Client: A phenylalanine on a loop of my target, a DUF3108 domain-containing protein from Planococcus, sits between two helices of my starting minibinder.

The target is: MKRRWPVLALTTLGAYGAYRKYKDMTRLVKPTWPEVRHAGEVEQARTDNLPKPISKWLEVSGAVGREQVMGVYVKQEGWMKTKPDQEEWSESTAEQYSFVDPPSFYWKARMKVDGLFVTGSDSFRDGRAGMRIRFAGLVPINRAIPDGKLDESALQRFLMEMAWLPGLVFSPYVRFLNSNERSVEAEMTYNGSTANVTFEFDETGRMKRARAMRYKEVGEDAKRLPCIAEVHEWQTVDGIEIPRRIDITWIIDGQAFTWYKFTVEAAKFNPRVPDAW

The starting binder is: NYDEILEEFKEEFEEAKKIKDNKEKMKALLDLLEEIQEFMQDKPPELTKEQKKIAISIAEKILKALEETGKVSKQILSIVKYIIKLLYEMADS

Modelled complex:
Amino acid sequence: MKRRWPVLALTTLGAYGAYRKYKDMTRLVKPTWPEVRHAGEVEQARTDNLPKPISKWLEVSGAVGREQVMGVYVKQEGWMKTKPDQEEWSESTAEQYSFVDPPSFYWKARMKVDGLFVTGSDSFRDGRAGMRIRFAGLVPINRAIPDGKLDESALQRFLMEMAWLPGLVFSPYVRFLNSNERSVEAEMTYNGSTANVTFEFDETGRMKRARAMRYKEVGEDAKRLPCIAEVHEWQTVDGIEIPRRIDITWIIDGQAFTWYKFTVEAAKFNPRVPDAW
Amino acid sequence: NYDEILEEFKEEFEEAKKIKDNKEKMKALLDLLEEIQEFMQDKPPELTKEQKKIAISIAEKILKALEETGKVSKQILSIVKYIIKLLYEMADS
């Protein structure tokens, strides 16, 4: 039986690395991507029943009068910390595809840590969160992690990212609850998880901030913590204004921990999906 | 057969521990941890509770060996600890 890799026949480092590399090469199979549906243009009349801050945001951003954004690709460059007491930031790059229907995202990132490349991936598909972390890794492989708290947290992240996926406002899974002149609460229910996000708008109608109570940790004792995405700069992509410079912050025991600060260096609406991911 | 794969992981761990160069040892231990993560993620419907426990026990030994190596950064150790948390979640589902 050839179940044993030739680990013992090679140097331990080389054999293990060769085995993993071989497995990665044989898995150059395209992920199953959602089919991007053409949804037509966002007509002004479609916004009449939305909360005023949302309809104003769609007007000010330029989404009204343009093709509904049903998918987005973003390329991110930035800095990450893994722990609140970490002194140095790790430089990172990331890419993400997000889709309105079915609700999904596929994110991969690369950090340099102590001369190693750490590659991570996050996914959300069919209501399930997936995650993988690799050292010296190649293309990440997204697998579902059977954890309802991660599923909810991923759905909350998906909803929080509405500012670069504006067509999400029309999703049948999204409803708007409470609003005032500068904030709107949205709820998204999908495949057994429910996400609640509060969006905050500045005086010009820009979506400046998204807030959610999200699980950061996993396990039975994990609790929801405040998670805040704050936009510091905006940019226009194909006539639609989206965030350019973003900070992601957790509130842990009353203390802010900004773990990721990044710039959206490239974006494309309704993208063609890649042959390989 | 999953039991045979788990025995291969045990053998790979013992071989990685024997590596004298700390950087090479760290890479071998991290590579094995990635393989355990993939194993747990790719096959969770078919693994027994005992097989999951064995995989996690090897991952815990990897963490301990990385801590004893003495040149592994706190950032790497925190990432390893997070991966082990994810493995426990996979086992409990």
């Amino acid at each position: 039986m050839k179940r044993r890799w030739p680990v013992l026949a090679l140097t331990t480092l080389g054999a293990y690395g060769a085995y993993r590399k071989y497995k990665d090469m044989t898995r150059l199979v395209k992920p199953t991507w959602p089919e991007v549906r053409h949804a037509g243009e966002v007509e002004q009349a479609r916004t009449d029943n939305l909360p005023k801050p949302i309809s104003k945001w769609l007007e000010v951003s330029g989404a009204v009068g343009r093709e509904q954004v049903m998918g987005v690709y973003v390329k991110q460059e930035g800095w990450m910390k893994t722990k609140p007491d970490q002194e140095e930031w790790s430089e990172s790059t990331a890419e993400q595809y997000s889709f309105v229907d079915p609700p999904s995202f596929y994110w991969k990132a690369r950090m340099k840590v102590d001369g190693l490349f750490v590659t991570g991936s996050d996914s959300f598909r069919d209501g399930r969160a997936g995650m993988r972390i690799r050292f010296a890794g190649l293309v990440p492989i997204n697998r579902a992690i059977p954890d309802g708290k991660l599923d909810e947290s991923a759905l909350q992240r998906f909803l929080m990212e509405m500012a670069w996926l504006p067509g999400l406002v029309f999703s049948p899974y999204v409803r708007f609850l409470n609003s005032n002149e500068r904030s709107v609460e949205a709820e998204m229910t999908y495949n057994g998880s429910t996400a609640n996000v509060t969006f905050e708008f500045d005086e010009t109608g820009r979506m400046k901030r998204a807030r959610a109570m999200r699980y950061k940790e996993v396990g039975e004792d994990a609790k929801r913590l405040p998670c805040i995405a704050e936009v510091h700069e905006w940019q226009t992509v194909d006539g639609i204004e989206i965030p350019r410079r973003i900070d992601i912050t957790w509130i842990i025991d009353g203390q802010a921990f900004t773990w990721y600060k990044f710039t959206v260096e490239a974006a494309k609406f309704n993208p063609r999906v890649p042959d390989a991911w | 057969n999953y039991d045979e794969i788990l025995e291969e992981f045990k053998e790979e761990f013992e071989e990685a521990k024997k590596i004298k160069d700390n950087k090479e040892k760290m890479k071998a231990l991290l590579d094995l941890l990635e393989e355990i993560q993939e194993f747990m993620q790719d096959k969770p419907p078919e693994l027994t509770k005992e097989q999951k426990k064995i995989a996690i026990s090897i991952a815990e030994k990897i963490l301990k060996a990385l801590e004893e190596t003495g040149k592994v950064s706190k950032q790497i150790l925190s990432i390893v600890k997070y991966i082990i948390k994810l493995l426990y979640e996979m086992a409990d589902s």

Consultant: That is target F135, surrounded by binder L30 and E34 from helix 2 and I76, I79, V80 and I83 from helix 4. The structures and binding outcomes here are all computer predictions, with nothing measured.

Client: Each step edits the best design so far, the parent sequence. What does D42P do?

Consultant: It scores below the parent sequence. D42, at the end of helix 2, forms a salt bridge with target R143, and the variant has no reliable placement. Proline removes the charge and restricts the backbone, and either could matter.

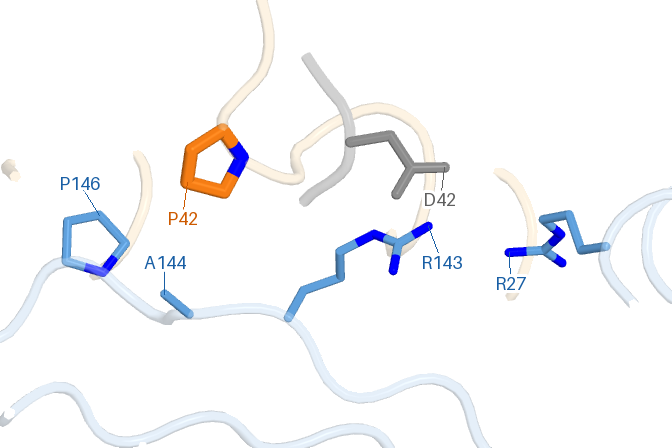
D42P is shown near target R27 and R143, with the old side chain gray, the new one orange and target residues blue. Here and below, any dashes link polar atoms that lie close in one sampled model; only those that persist from model to model count as bonds in the text.

Client: And E8D with E15N?

Consultant: The pair scores about level with the parent sequence and is not kept. Neither helix 1 glutamate has a steady target contact. Afterwards, D8 only grazes target R3 and N15 still has no partner.

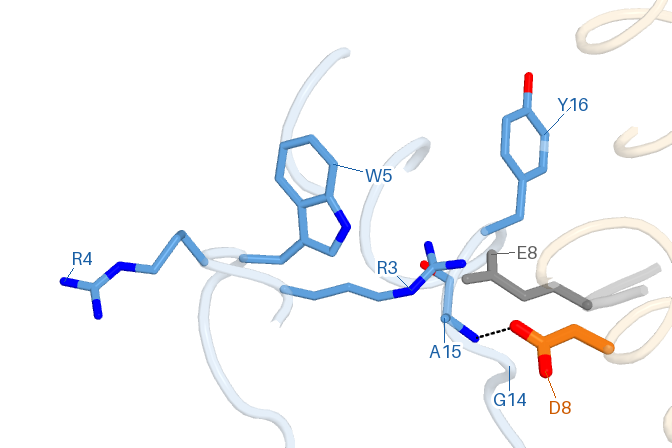
E8D is shown with target R3, A15 and Y16.

Client: How about E35M with Q41K?

Consultant: That scores below the parent sequence. In helix 2, E35 rests against target Y16 and Q41 hydrogen-bonds to target R132. The variant's placement is uncertain. Lysine beside that arginine may be repelled, but the two edits cannot be separated.

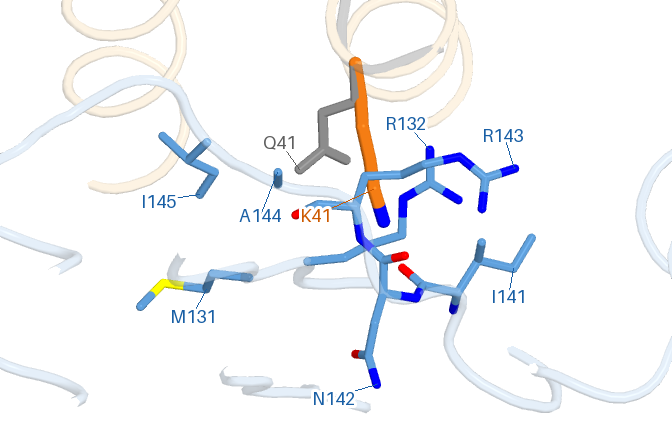
Q41K is shown with target M131, R132 and R143.

Client: What happens with D42Y and V80Y?

Consultant: They score below the parent sequence, without a dependable bound structure. One removes the acid that pairs with target R143, and the other puts a large ring where a small valine meets target F135. Lost charge and crowding are both plausible.

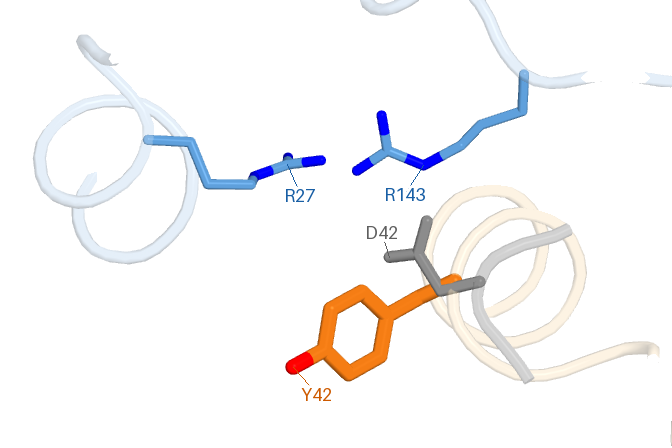
D42Y is shown with target R27 and R143.

Client: And F39L with K43F?

Consultant: This scores far above the parent sequence, and both edits carry forward. K43, in the loop after helix 2, has no steady contact, whereas F43 lies against Y19 and Y22 on a target helix. Binder position 39 has no lasting contact either way. Elsewhere, binder D42 gains a salt bridge to target R132, while binder E34 and Q41 each lose a hydrogen bond. The new aromatic cluster is a likely contributor, though L39 may also help.

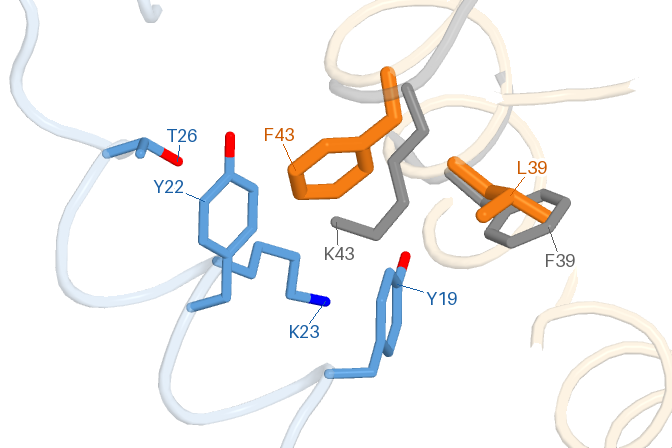
K43F and F39L are shown with target Y19, Y22 and K23.

Client: What about K27Q with F43M?

Consultant: Together they score below the parent sequence. M43 keeps target Y19 but trades Y22 for K23, while position 27 in helix 2 only brushes the target before and after. A ring may suit the two tyrosines better than a flexible chain.

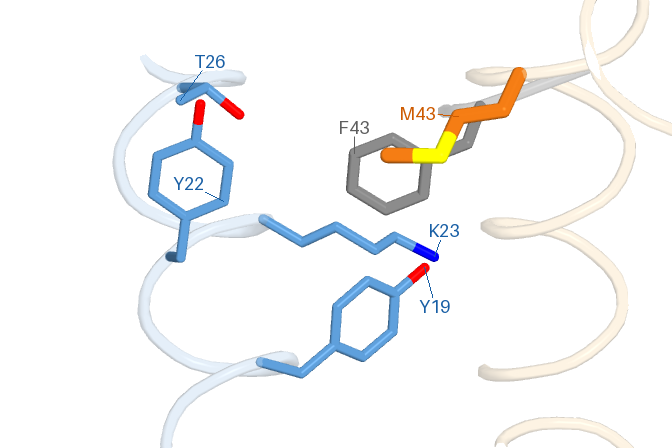
F43M is shown with target Y19, Y22 and K23.

Client: How do A28F and L86Y fare?

Consultant: They score far below the parent sequence, with no trustworthy placement. L86 in helix 4 fits against target M131 and V218, where tyrosine may be too big. A28 has no steady target contact, so a ring there might instead disturb the binder's own fold.

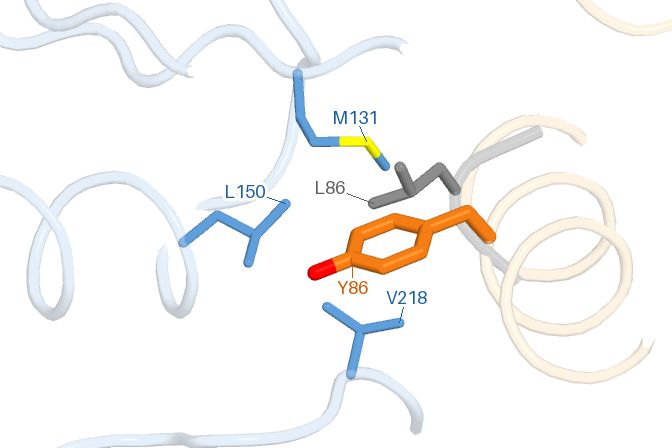
L86Y is shown with target M131, L150 and V218.

Client: And Q75R alone?

Consultant: It scores below the parent sequence. This helix 4 arginine keeps glutamine's contacts with target Q86 and V113, and adds salt bridges to target E88 and D114 and a hydrogen bond to S90. The contacts do not explain the drop.

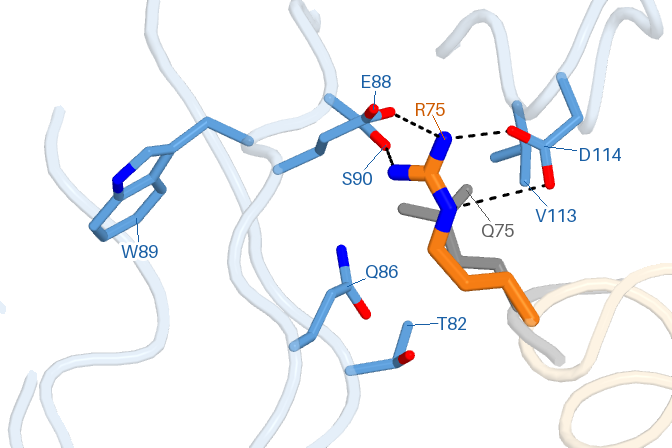
Q75R is shown with target Q86, E88, S90, V113 and D114.

Client: What comes of S78V with V80T?

Consultant: The variant scores far below the parent sequence and cannot be placed reliably. In helix 4, S78 touches target K83 and V80 touches target F135. The edits remove a hydroxyl beside a lysine and add one beside a hydrophobic ring, so either may be a mismatch.

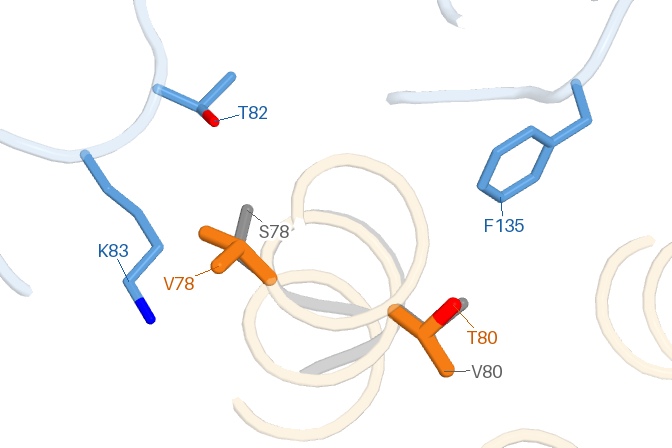
S78V and V80T are shown with target T82, K83 and F135.

Client: And L30E with D31N?

Consultant: That step scores far below the parent sequence, leaving the bound arrangement uncertain. L30 lies against target F135, while D31 has no steady partner. Burying a charge beside the ring is probably costly, though this pair does not isolate it.

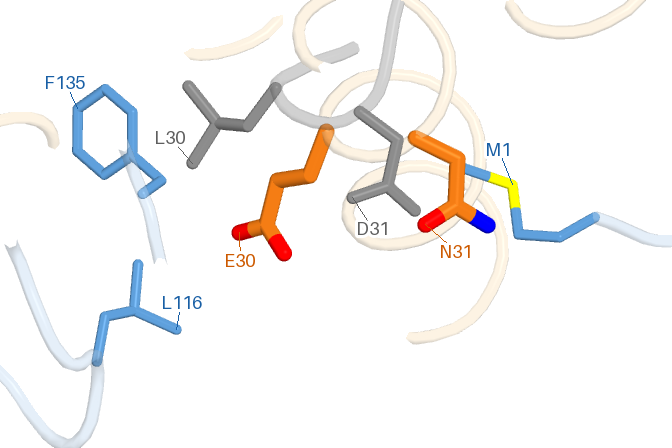
L30E and D31N are shown with target L116 and F135.

Client: What about E12R with L30Y?

Consultant: These also score far below the parent sequence, with no dependable placement. E12 in helix 1 forms a salt bridge with target R4, which arginine would be expected to repel. Tyrosine at binder position 30 may also crowd target F135.

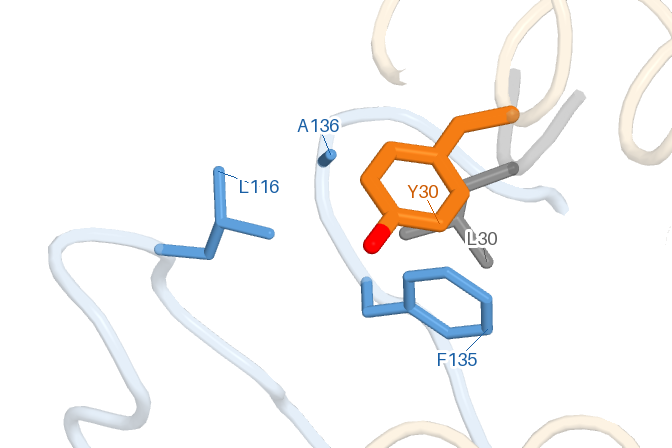
L30Y is shown with target L116, F135 and A136.

Client: And L30A by itself?

Consultant: It scores far below the parent sequence, and no convincing complex emerges. This time the loss belongs to position 30 alone. Alanine is nonpolar and suits helices, so the likely problem is that it is too short to cover target F135 as leucine does.

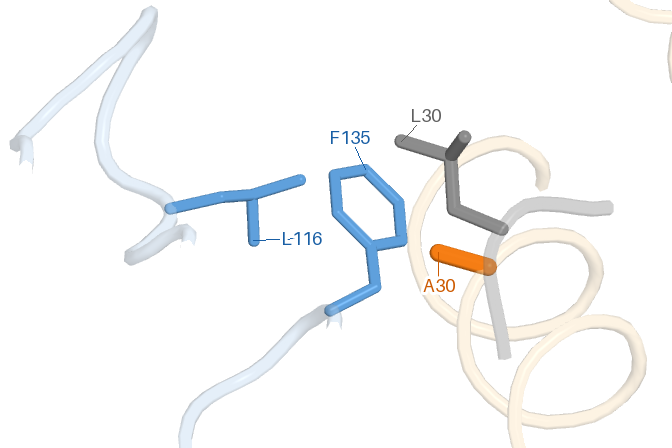
L30A is shown with target L116 and F135.

Client: How does E12A with E38L do?

Consultant: It scores below the parent sequence. E12 gives up its salt bridge to target R4, and E38 in helix 2 loses those to target K23 and R134. Instead, A12 touches target W5, and L38 leans on target R20 and R132. Nonpolar contact seems a poor substitute for charge pairing on this basic surface.

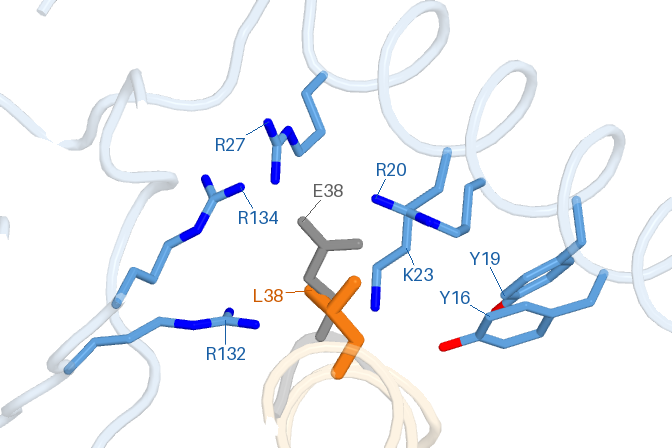
E38L is shown with target R20, K23, R132 and R134.

Client: What about E34D with Q41Y?

Consultant: This pair scores above the parent sequence and carries forward. The shorter D34 loses glutamate's salt bridge to target R134 but stays against it, touches F135 and hydrogen-bonds to the target backbone at F135 and A136. Y41 keeps glutamine's contacts with target M131, R132 and R143, and binder M26 now reaches target L116. A closer fit of helix 2 may explain the gain, but neither edit is tested alone.

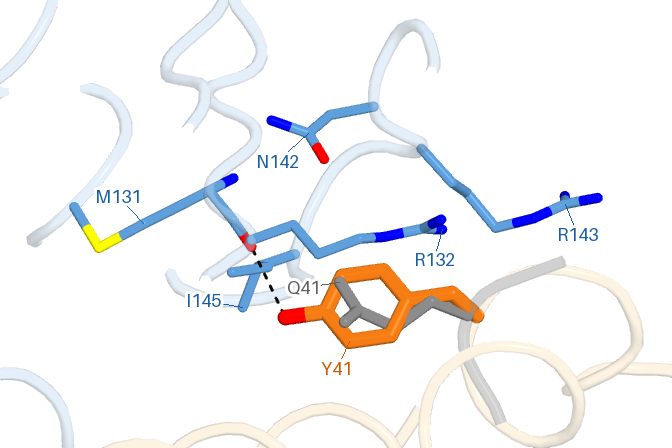
Q41Y is shown with target M131, R132 and R143.

Client: And D31V with F43E?

Consultant: The result scores far below the parent sequence, with no reliable placement. D31 has no steady contact, while F43 rests on target Y19. Swapping that ring for a charge probably spoils the packing, although V31 may contribute.

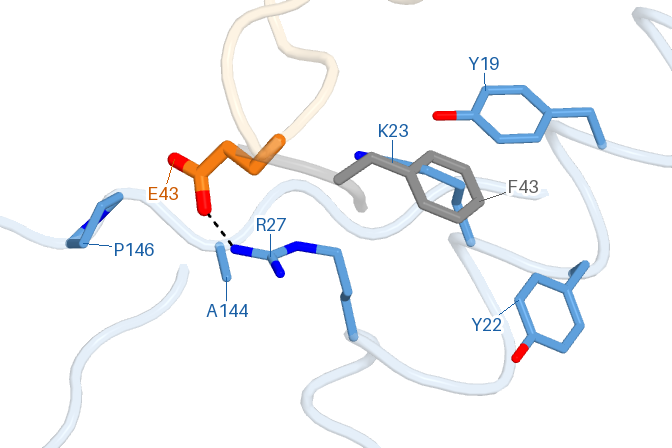
F43E is shown with target Y19, Y22 and K23.

Client: What does E38D do?

Consultant: It scores above the parent sequence and is kept. By now E38 forms salt bridges with target R27, R132 and R134 and touches W5. D38 retains the bridges to R132 and R134 and adds a backbone hydrogen bond to target Y19. The same charge on a shorter side chain apparently fits better.

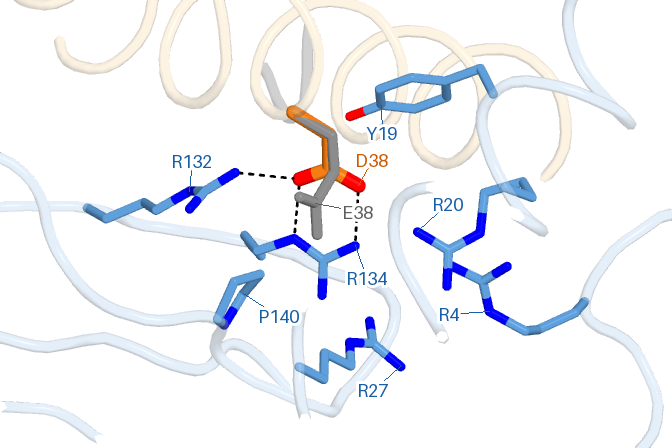
E38D is shown with target Y19, R27, R132 and R134.

Client: And D42P on this parent sequence?

Consultant: It scores below the parent sequence. D42 here has a hydrogen bond to target Y19 and a salt bridge to target K23. Proline loses both, keeping only the backbone bond to target R143, and binder F43 comes off Y19. The aspartate's polar contacts may help seat the neighbouring loop.

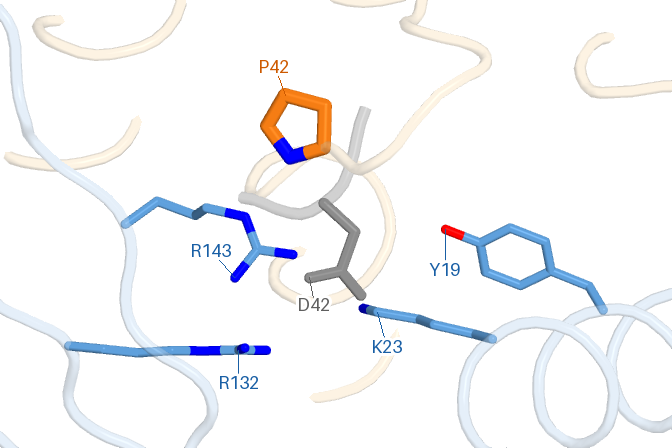
D42P is shown with target Y19, K23, R132 and R143.

Client: Which design is best overall?

Consultant: The one carrying E34D, E38D, F39L, Q41Y and K43F. It scores far above the start, and its interface is predicted with confidence.

Its sequence is: NYDEILEEFKEEFEEAKKIKDNKEKMKALLDLLDEIQDLMYDFPPELTKEQKKIAISIAEKILKALEETGKVSKQILSIVKYIIKLLYEMADS

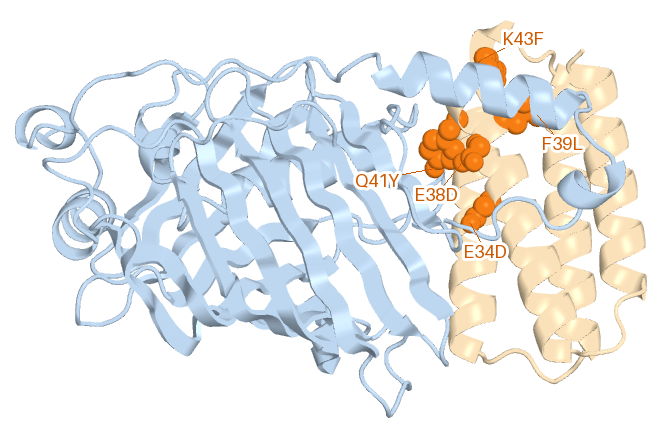
The final complex has the target in pale blue, the binder in pale orange and the changed side chains as orange spheres.

Client: So what does this target want from a binder?

Consultant: The predictions favor aliphatic side chains around target F135, most clearly binder L30, alongside I79, V80 and I83, with L86 against target M131 and V218. They favor a ring at binder position 43 against target Y19 and Y22. Along helix 2 they favor short acids: D34 at the backbone of the target's F135 loop, D38 at target R132 and R134, and D42 at target K23. Binder Y41 also fits against R132. Of these preferences, only those at 30, 38 and 42 rest on single edits.

They disfavor alanine at binder position 30, proline at 42 and arginine at 75, despite its extra salt bridges. Paired edits also caution against polar or bulky replacements at 30, 80 and 86, and against giving up the acid at 38 or the ring at 43.